Reshaping a minibinder for a cupredoxin-like target

The starting design is a 63-residue minibinder with a short strand and three helices, set against an EfeO-type cupredoxin-like domain-containing protein from an Actinomycetes bacterium.

Target sequence: MTKVRMFTLALAVGGSLALAACGGGNGGGGEGTTGPATETPATTAPTATTTGGPVVVTITAPSGAANSGFAEKSVSAPADTPFTIHFVNDDPGIPHNVQIFEGQDTSGEPIWAPEGDALITGPGEVDYEIPALPAGTYTFNCLAHPTTMVGTLTVS

Starting binder: QSSSYFDLLEFFERIFRENPDDFYEQFREWYRENGEDDPEQFEQFYRTLYRRYLRRLLERLLQ

Here is the predicted structure of the unmutated complex.
Amino acid sequence: MTKVRMFTLALAVGGSLALAACGGGNGGGGEGTTGPATETPATTAPTATTTGGPVVVTITAPSGAANSGFAEKSVSAPADTPFTIHFVNDDPGIPHNVQIFEGQDTSGEPIWAPEGDALITGPGEVDYEIPALPAGTYTFNCLAHPTTMVGTLTVS
Amino acid sequence: QSSSYFDLLEFFERIFRENPDDFYEQFREWYRENGEDDPEQFEQFYRTLYRRYLRRLLERLLQ
Repeated sequence: MTKVRMFTLALAVGGSLALAACGGGNGGGGEGTTGPATETPATTAPTATTTGGPVVVTITAPSGAANSGFAEKSVSAPADTPFTIHFVNDDPGIPHNVQIFEGQDTSGEPIWAPEGDALITGPGEVDYEIPALPAGTYTFNCLAHPTTMVGTLTVS
Repeated sequence: QSSSYFDLLEFFERIFRENPDDFYEQFREWYRENGEDDPEQFEQFYRTLYRRYLRRLLERLLQ
């Protein structure tokens, strides 16, 4: 009685990306060598300008997101620093939110979710205030669409 | 200016209190109306909400 459509999505897992091993040839080293004495490597990472406004990360549910996912599949935030997720729901009439899990396992409890597990119905937007997180990899998803709306948050 | 927030845990608690026998079906209907009729995804959604609700119930009972 079960009518099963075989949907074979064969994803060849990339084994090693074979690099083009460049053998070879030290072609002409054309850059001019200048002067001796080079005690000043410019490791001047600009010390941050620190006029930091708040850190804001945008996550968007586009029209059709319940099937196609968030527009952003991977986002990042600084470690040990609170930040804002600016969530935009452009999916008319469909409720979405963002919740955050440690690691890749979304079957447990999120480390952060909106109060009351609240959803917003599109169109609309909301700012979520996320507490400082330790460096690591996190997963975000939508509570209502947990398998189709998934992305990675890298905190570093 | 109005927020379109929908407090899902409050909705869950109200349905459980008022119509516990229809609880599963009401969430099945809600999920169908919200754009995805995927049974596997619904089961994950429903189990997650049920687990979170039970935890809140336990916390209240332990007070």

All structures and binding effects here are model predictions, and experiments could show something different.

The binder's strand and the start of its first helix make backbone hydrogen bonds with target Leu119 and Gly116. Its second helix covers target Pro95 and Ala144. The third meets the target loop from Leu143 to Thr148, then offers arginines to target Glu109 and Asp117.

Each variant is built on the current lead, meaning the best design so far. Residues belong to the binder unless marked as the target's.

1. Q: What do Tyr5→Lys, Leu8→Tyr, Phe45→Val and Arg52→Val do together? Tyr5 rests on target Ala118, Leu8 on target Asp117 and Leu119, and Phe45 on target Leu143 and Ala144, while Arg52 pairs with target Asp117. A: They are expected to reduce affinity and are dropped. The variant has no reliable placement. The valines may give up hydrophobic cover and a salt bridge, but no substitution can be singled out.

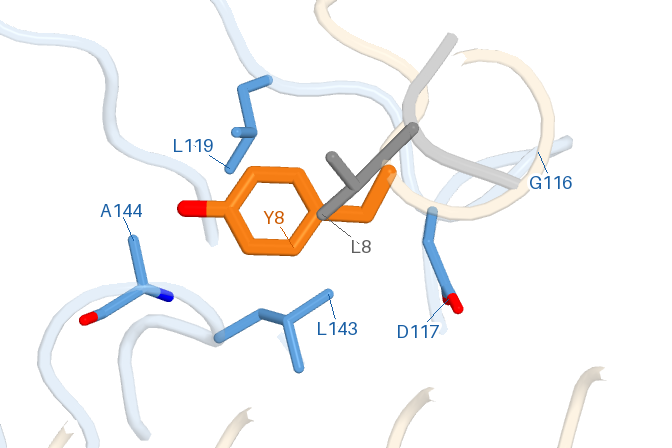
Leu8→Tyr near target Gly116, Asp117 and Leu119, with the old side chain gray, the new one orange and target residues blue. Each close-up shows one of several predicted models, with close polar atoms joined by dashes; the text goes by what most predictions agree on, which may be fewer bonds.

2. Q: How do Asp7→Asn and Arg52→Glu fare? Asp7 grazes target Gly116 and Ala118, while Arg52 hydrogen-bonds to target Gln99 as well as pairing with target Asp117. A: The pair is expected to hurt, so the starting design stays. The binding geometry becomes uncertain. Glutamate plausibly meets repulsion from the acidic patch that attracted arginine.

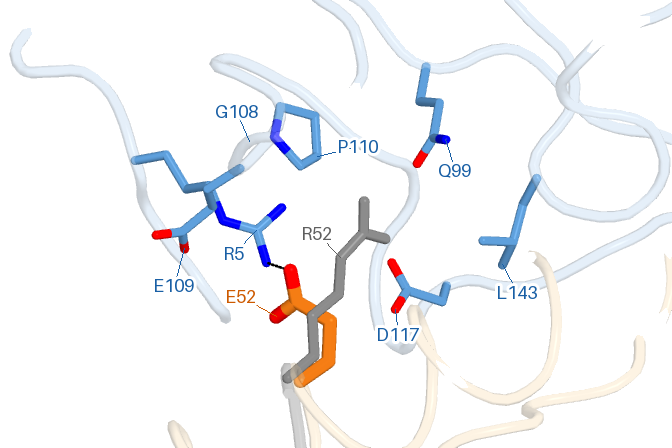
Arg52→Glu near target Gln99, Glu109, Pro110 and Asp117.

3. Q: What about Ser4→Thr, Phe6→Tyr, Leu8→Asn and Tyr31→Phe? Ser4 skims target Thr121, Phe6 and Leu8 contact target Leu119, and Tyr31 hydrogen-bonds to the backbone of target Ala144. A: This set is expected to reduce affinity and is left behind. No dependable arrangement emerges. Phenylalanine lacks tyrosine's hydrogen-bonding hydroxyl, one possible cost among several.

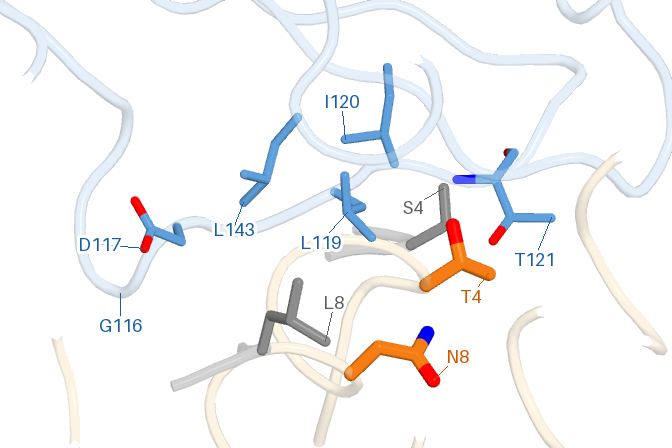
Leu8→Asn and Ser4→Thr near target Gly116, Asp117, Leu119 and Thr121.

4. Q: What comes of Ile15→Phe, Arg17→Phe, Gly35→Val and Gln41→Asp? Ile15 and Arg17 have no lasting target contact, Gly35 brushes target Ile94, and Gln41 hydrogen-bonds to target Thr147 and Thr148. A: The combination is expected to enhance affinity and becomes the current lead. The binder shifts, Val35 settles on target Pro95 and His145, and Asn34 leaves that proline. Asp41 still bonds to both threonines. Valine's added nonpolar surface and aspartate's hydrogen-bond acceptors may both contribute.

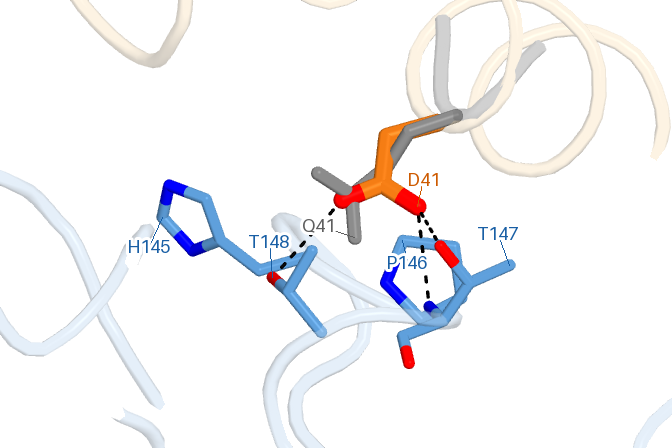
Gln41→Asp beside target His145, Pro146, Thr147 and Thr148.

5. Q: What happens with Ser2→Leu and Phe17→Arg, where neither old residue steadily touches the target? A: These are expected to help, and both are kept, restoring the original Arg17. The binder moves, but neither new side chain gains a steady partner. The contacts do not explain the gain.

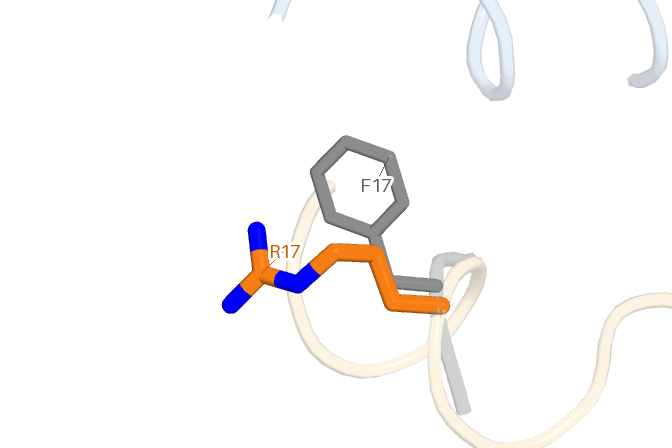
Phe17→Arg, with no target residue close enough to be drawn.

6. Q: How do Phe16→Trp and Val35→Leu compare with the current lead? There, Phe16 touches target Ala12, and Val35 lies against target Pro95, Ala144 and His145. A: They are expected to reduce affinity sharply and are discarded. Trp16 has no steady contact, and Leu35 keeps its backbone hydrogen bond to target His145 but stops packing against it. Either larger side chain may fit poorly.

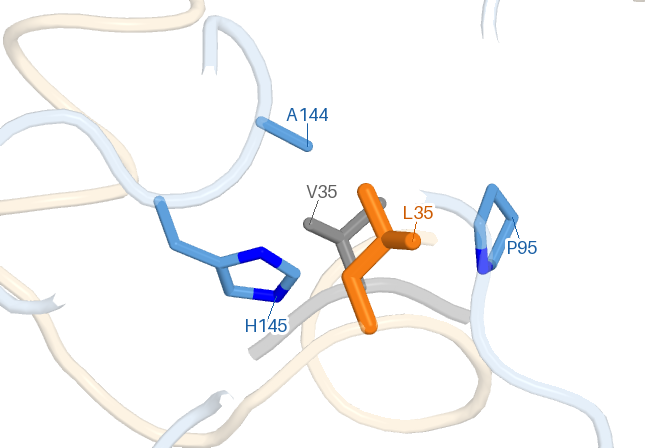
Val35→Leu beside target Pro95, Ala144 and His145.

7. Q: What is the effect of Phe23→Lys and Arg56→Met? Phe23 has no regular target partner, and Arg56 only grazes target Gly116. A: The variant is expected to hurt badly, so the current lead stands. It cannot be placed with confidence, and the old contacts offer little explanation. Phe23 might support the binder's own fold, though that is a guess.

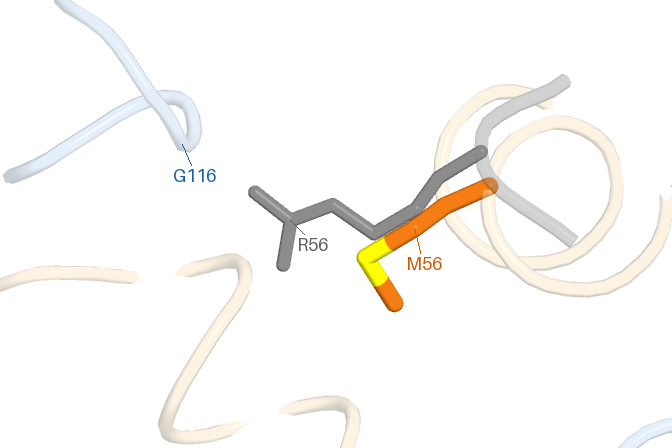
Arg56→Met near target Gly116.

8. Q: Where do Asp7→Ser and Glu36→Gly take the design? Asp7 rests on target Gly116, and Glu36, in the loop after the second helix, on target Ala66 and His145. A: They are expected to enhance affinity and are carried forward. Both new residues make only light contact, but the binder resettles so that Asp38 and Asp41 pack against target Thr148, while some contacts near its N-terminus lapse. A more flexible loop, or less negative charge near target Asp117, may be responsible.

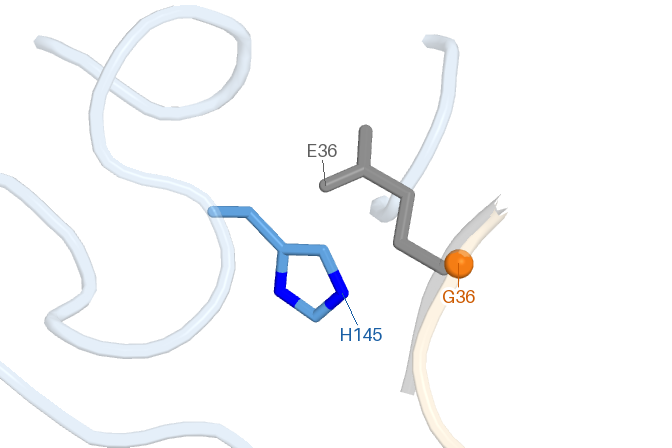
Glu36→Gly near target His145.

9. Q: What follows from Val35→Leu and Arg52→Glu? Val35 covers target Pro95 and His145, and Arg52 now forms salt bridges with target Glu109 and Asp117. A: The pair is expected to reduce affinity and is not kept. Leu35 again loses packing against target His145, and Glu52 puts a negative charge near target Glu109. Both substitutions have appeared in earlier setbacks, which casts suspicion on each without isolating either.

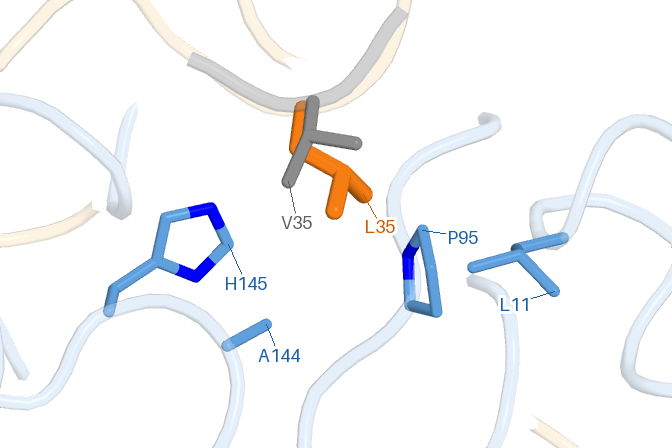
Val35→Leu with target Leu11, Pro95, Ala144 and His145.

10. Q: What does Leu8→Ala do alone? Leu8, at the start of the first helix, touches target Leu119 and Leu143 and shares a backbone hydrogen bond with target Gly116. A: It is expected to help, giving a new current lead. Ala8 bonds instead to the backbone of target Asp117 and packs against target Asp117 and Leu119. Leu2 reaches target Pro95, and Ser3 and Ser4 hydrogen-bond to target Thr121. The smaller side chain probably lets the whole N-terminal segment lie more snugly along the target.

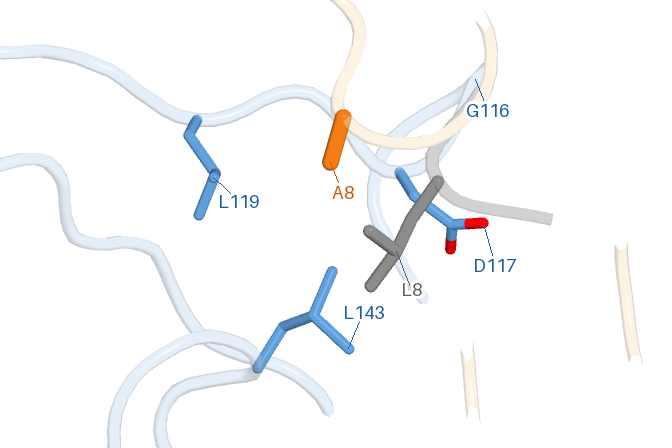
Leu8→Ala among target Gly116, Asp117, Leu119 and Leu143.

11. Q: What about Ser4→Pro and Gln44→Arg? Ser4 pairs through its backbone with target Thr121, and Gln44 leans on target Pro146. A: Affinity is expected to stay about the same, and the current lead is retained. Pro4 preserves the backbone bond, while Arg44 adds a hydrogen bond to target Thr106 and packing against target Thr147. The cost of pinning down a flexible, well-hydrated arginine may offset those contacts.

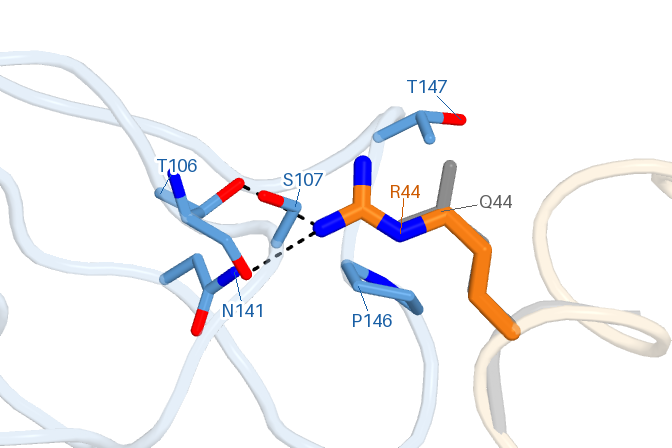
Gln44→Arg near target Thr106, Pro146 and Thr147.

12. Q: How does the design respond to Ser7→Thr, Ala8→Val, Val35→Trp and Leu49→Trp? Ser7 and Ala8 hydrogen-bond to target Gly116 and Asp117 respectively, Val35 sits on target Pro95 and His145, and Leu49 skims target Leu143. A: The set is expected to reduce affinity greatly and is dropped. Positions 7 and 8 lose those hydrogen bonds, Trp35 trades packing against target His145 for target Leu119 and Ala144, and Trp49 finds no steady partner. The combined bulk may unseat the N-terminal segment.

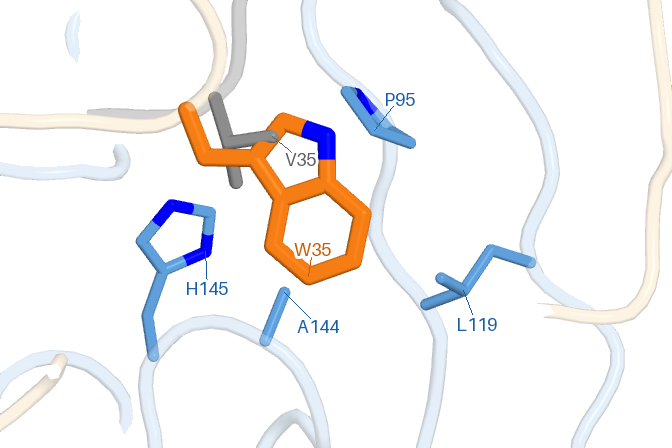
Val35→Trp with target Pro95, Leu119, Ala144 and His145.

13. Q: What results from Ser4→Leu, Ala8→Leu, Leu9→Tyr and Tyr31→Glu? Ser4, Ala8 and Tyr31 bond to the target backbone at Thr121, Asp117 and Ala144 respectively, while Leu9 brushes target Gly116 and Asp117. A: These are expected to hurt severely, and none is kept. No convincing bound position is found. Undoing the favorable Ala8 probably contributes, and replacing the Tyr31 ring with a charge may add to the cost.

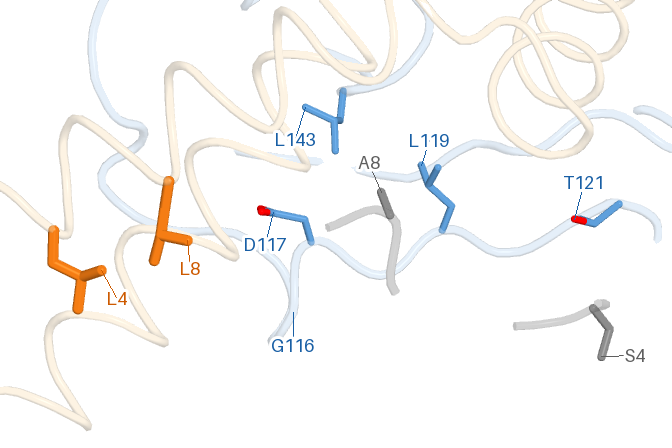
Ala8→Leu and Ser4→Leu near target Asp117, Leu119 and Thr121.

14. Q: How do Phe6→Leu and Glu43→Asp fare? Phe6, in the strand, lies against target Pro95 and Leu119, whereas Glu43 has no persistent contact. A: The current lead stays, since this pair is expected to reduce affinity. Leu6 keeps the backbone bond to target Leu119 but loses the packing, and Asp43 remains unengaged. The missing aromatic ring is the likelier cause, although aspartate also suits helices less well than glutamate.

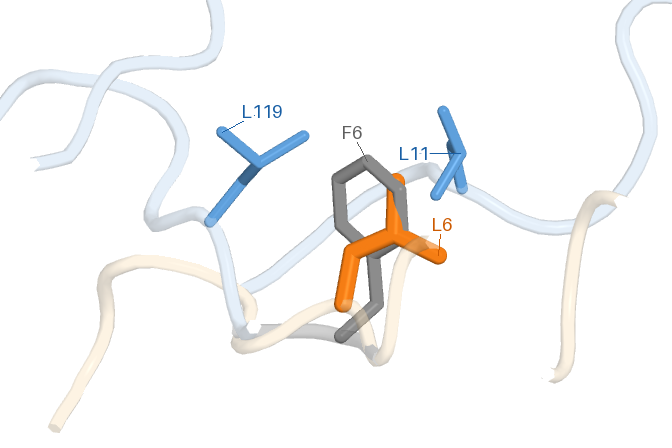
Phe6→Leu with target Leu11 and Leu119.

15. Q: What does Ser4→Pro do by itself, at the loop position that shares a backbone hydrogen bond with target Thr121? A: It is expected to make little difference, so Ser4 remains. The bond survives again. Proline has no backbone NH to donate, which suggests that this position works through its carbonyl oxygen.

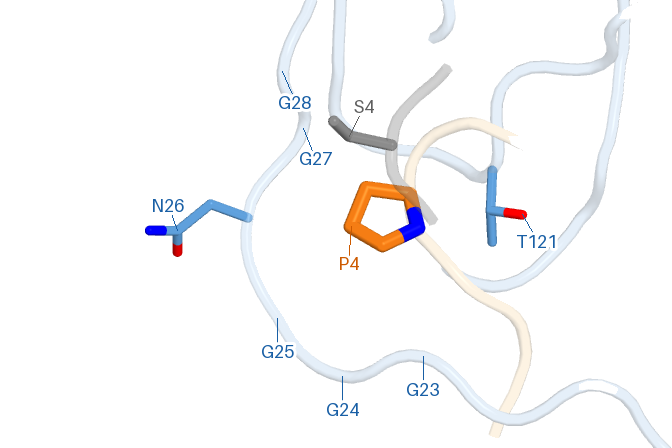
Ser4→Pro near target Thr121 and the target stretch from Gly23 to Gly28.

16. Q: What comes of Leu2→Ser, Ser7→Asp, Ala8→Leu and Asp41→Thr? The first three positions touch target Pro95, Gly116 and Asp117 respectively, and Asp41 hydrogen-bonds to target Thr147 and Thr148. A: The combination is expected to hurt a great deal and is set aside. Ser2 loses contact, Leu8 returns its backbone bond to target Gly116, and Thr41 keeps only packing against target Pro146. Weakening two separate parts of the interface may explain the size of the drop.

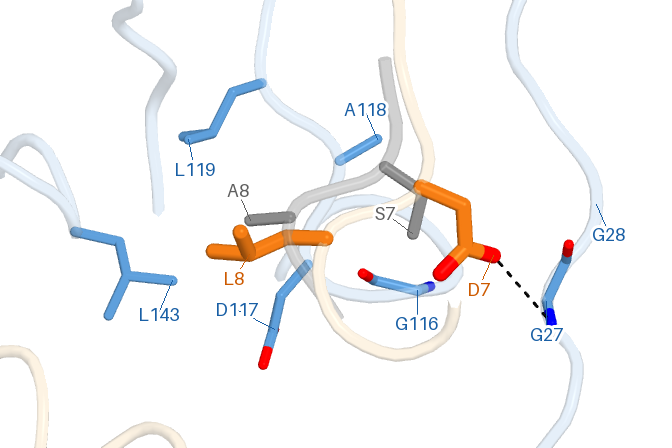
Ala8→Leu and Ser7→Asp near target Gly116, Asp117, Ala118 and Leu119.

17. Q: What happens with Tyr31→His and Glu43→Arg? Tyr31 hydrogen-bonds to the backbone of target Ala144, and Glu43 has no steady target partner. A: They are expected to reduce affinity and are not adopted. His31 only grazes target Ala144, and Arg43 gains no lasting contact. Histidine is probably too short to stand in for the tyrosine hydroxyl.

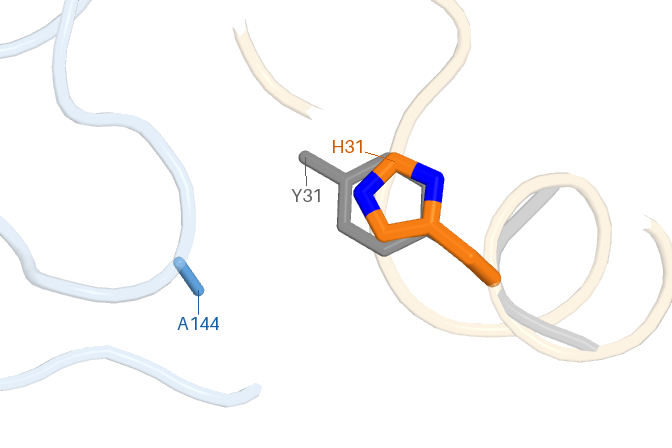
Tyr31→His near target Ala144.

18. Q: What is the effect of Glu40→Tyr and Glu43→Thr? Both sit in the third helix, where Glu40 rests on target Thr147 and Glu43 makes no regular contact. A: They are expected to leave affinity roughly unchanged, and the current lead stands. Tyr40 only skims target Thr147, Thr43 stays unengaged, and Asp38 loses its packing against target Thr148. These contacts appear to matter little.

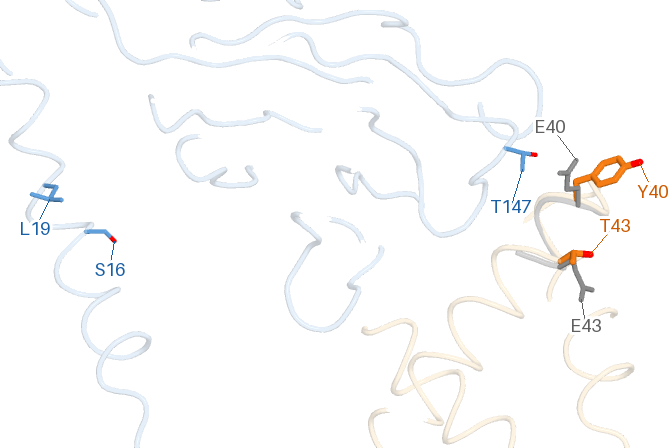
Glu40→Tyr and Glu43→Thr with target Ser16, Leu19 and Thr147.

The best design overall is variant 10, which is predicted to bind far better than the start. It carries Ser2→Leu, Asp7→Ser, Leu8→Ala, Ile15→Phe, Gly35→Val, Glu36→Gly and Gln41→Asp.

Final binder: QLSSYFSALEFFERFFRENPDDFYEQFREWYRENVGDDPEDFEQFYRTLYRRYLRRLLERLLQ

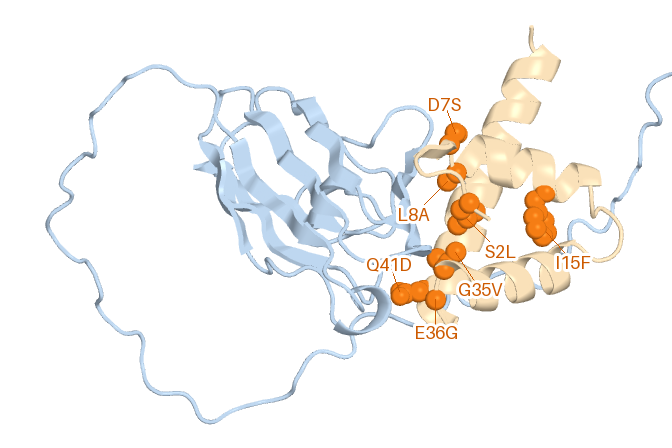
The whole final complex, with the target pale blue, the binder pale orange and side chains that differ from the start as orange spheres.

Against this target, the predictions favor a binder whose N-terminal backbone runs closely along target residues Gly116 to Thr121. Alanine at position 8 is the clearest preference, since it is the only gain traced to a single substitution. Evidence from combined substitutions also supports an aromatic Phe6 against target Pro95 and Leu119, and a small, neutral Ser7.

In the second helix, they favor Tyr31 reaching the backbone of target Ala144 and a compact, hydrophobic Val35 on target Pro95 and His145, followed by glycine. In the third, they favor Asp41 accepting hydrogen bonds from target Thr147 and Thr148, and a positive Arg52 facing target Glu109 and Asp117. The best design also keeps Phe45 over target Leu119, Leu143 and Ala144, with Arg51 and Arg55 pairing with target Glu109.

Positions 4, 40, 43 and 44 each tolerate at least one substitution with little predicted effect. The predictions disfavor variants that add bulk at position 8, go beyond valine at 35, put an acid at 52 or replace Tyr31. Even residues with little target contact, such as Phe23 and Arg56, deserve care before they are changed.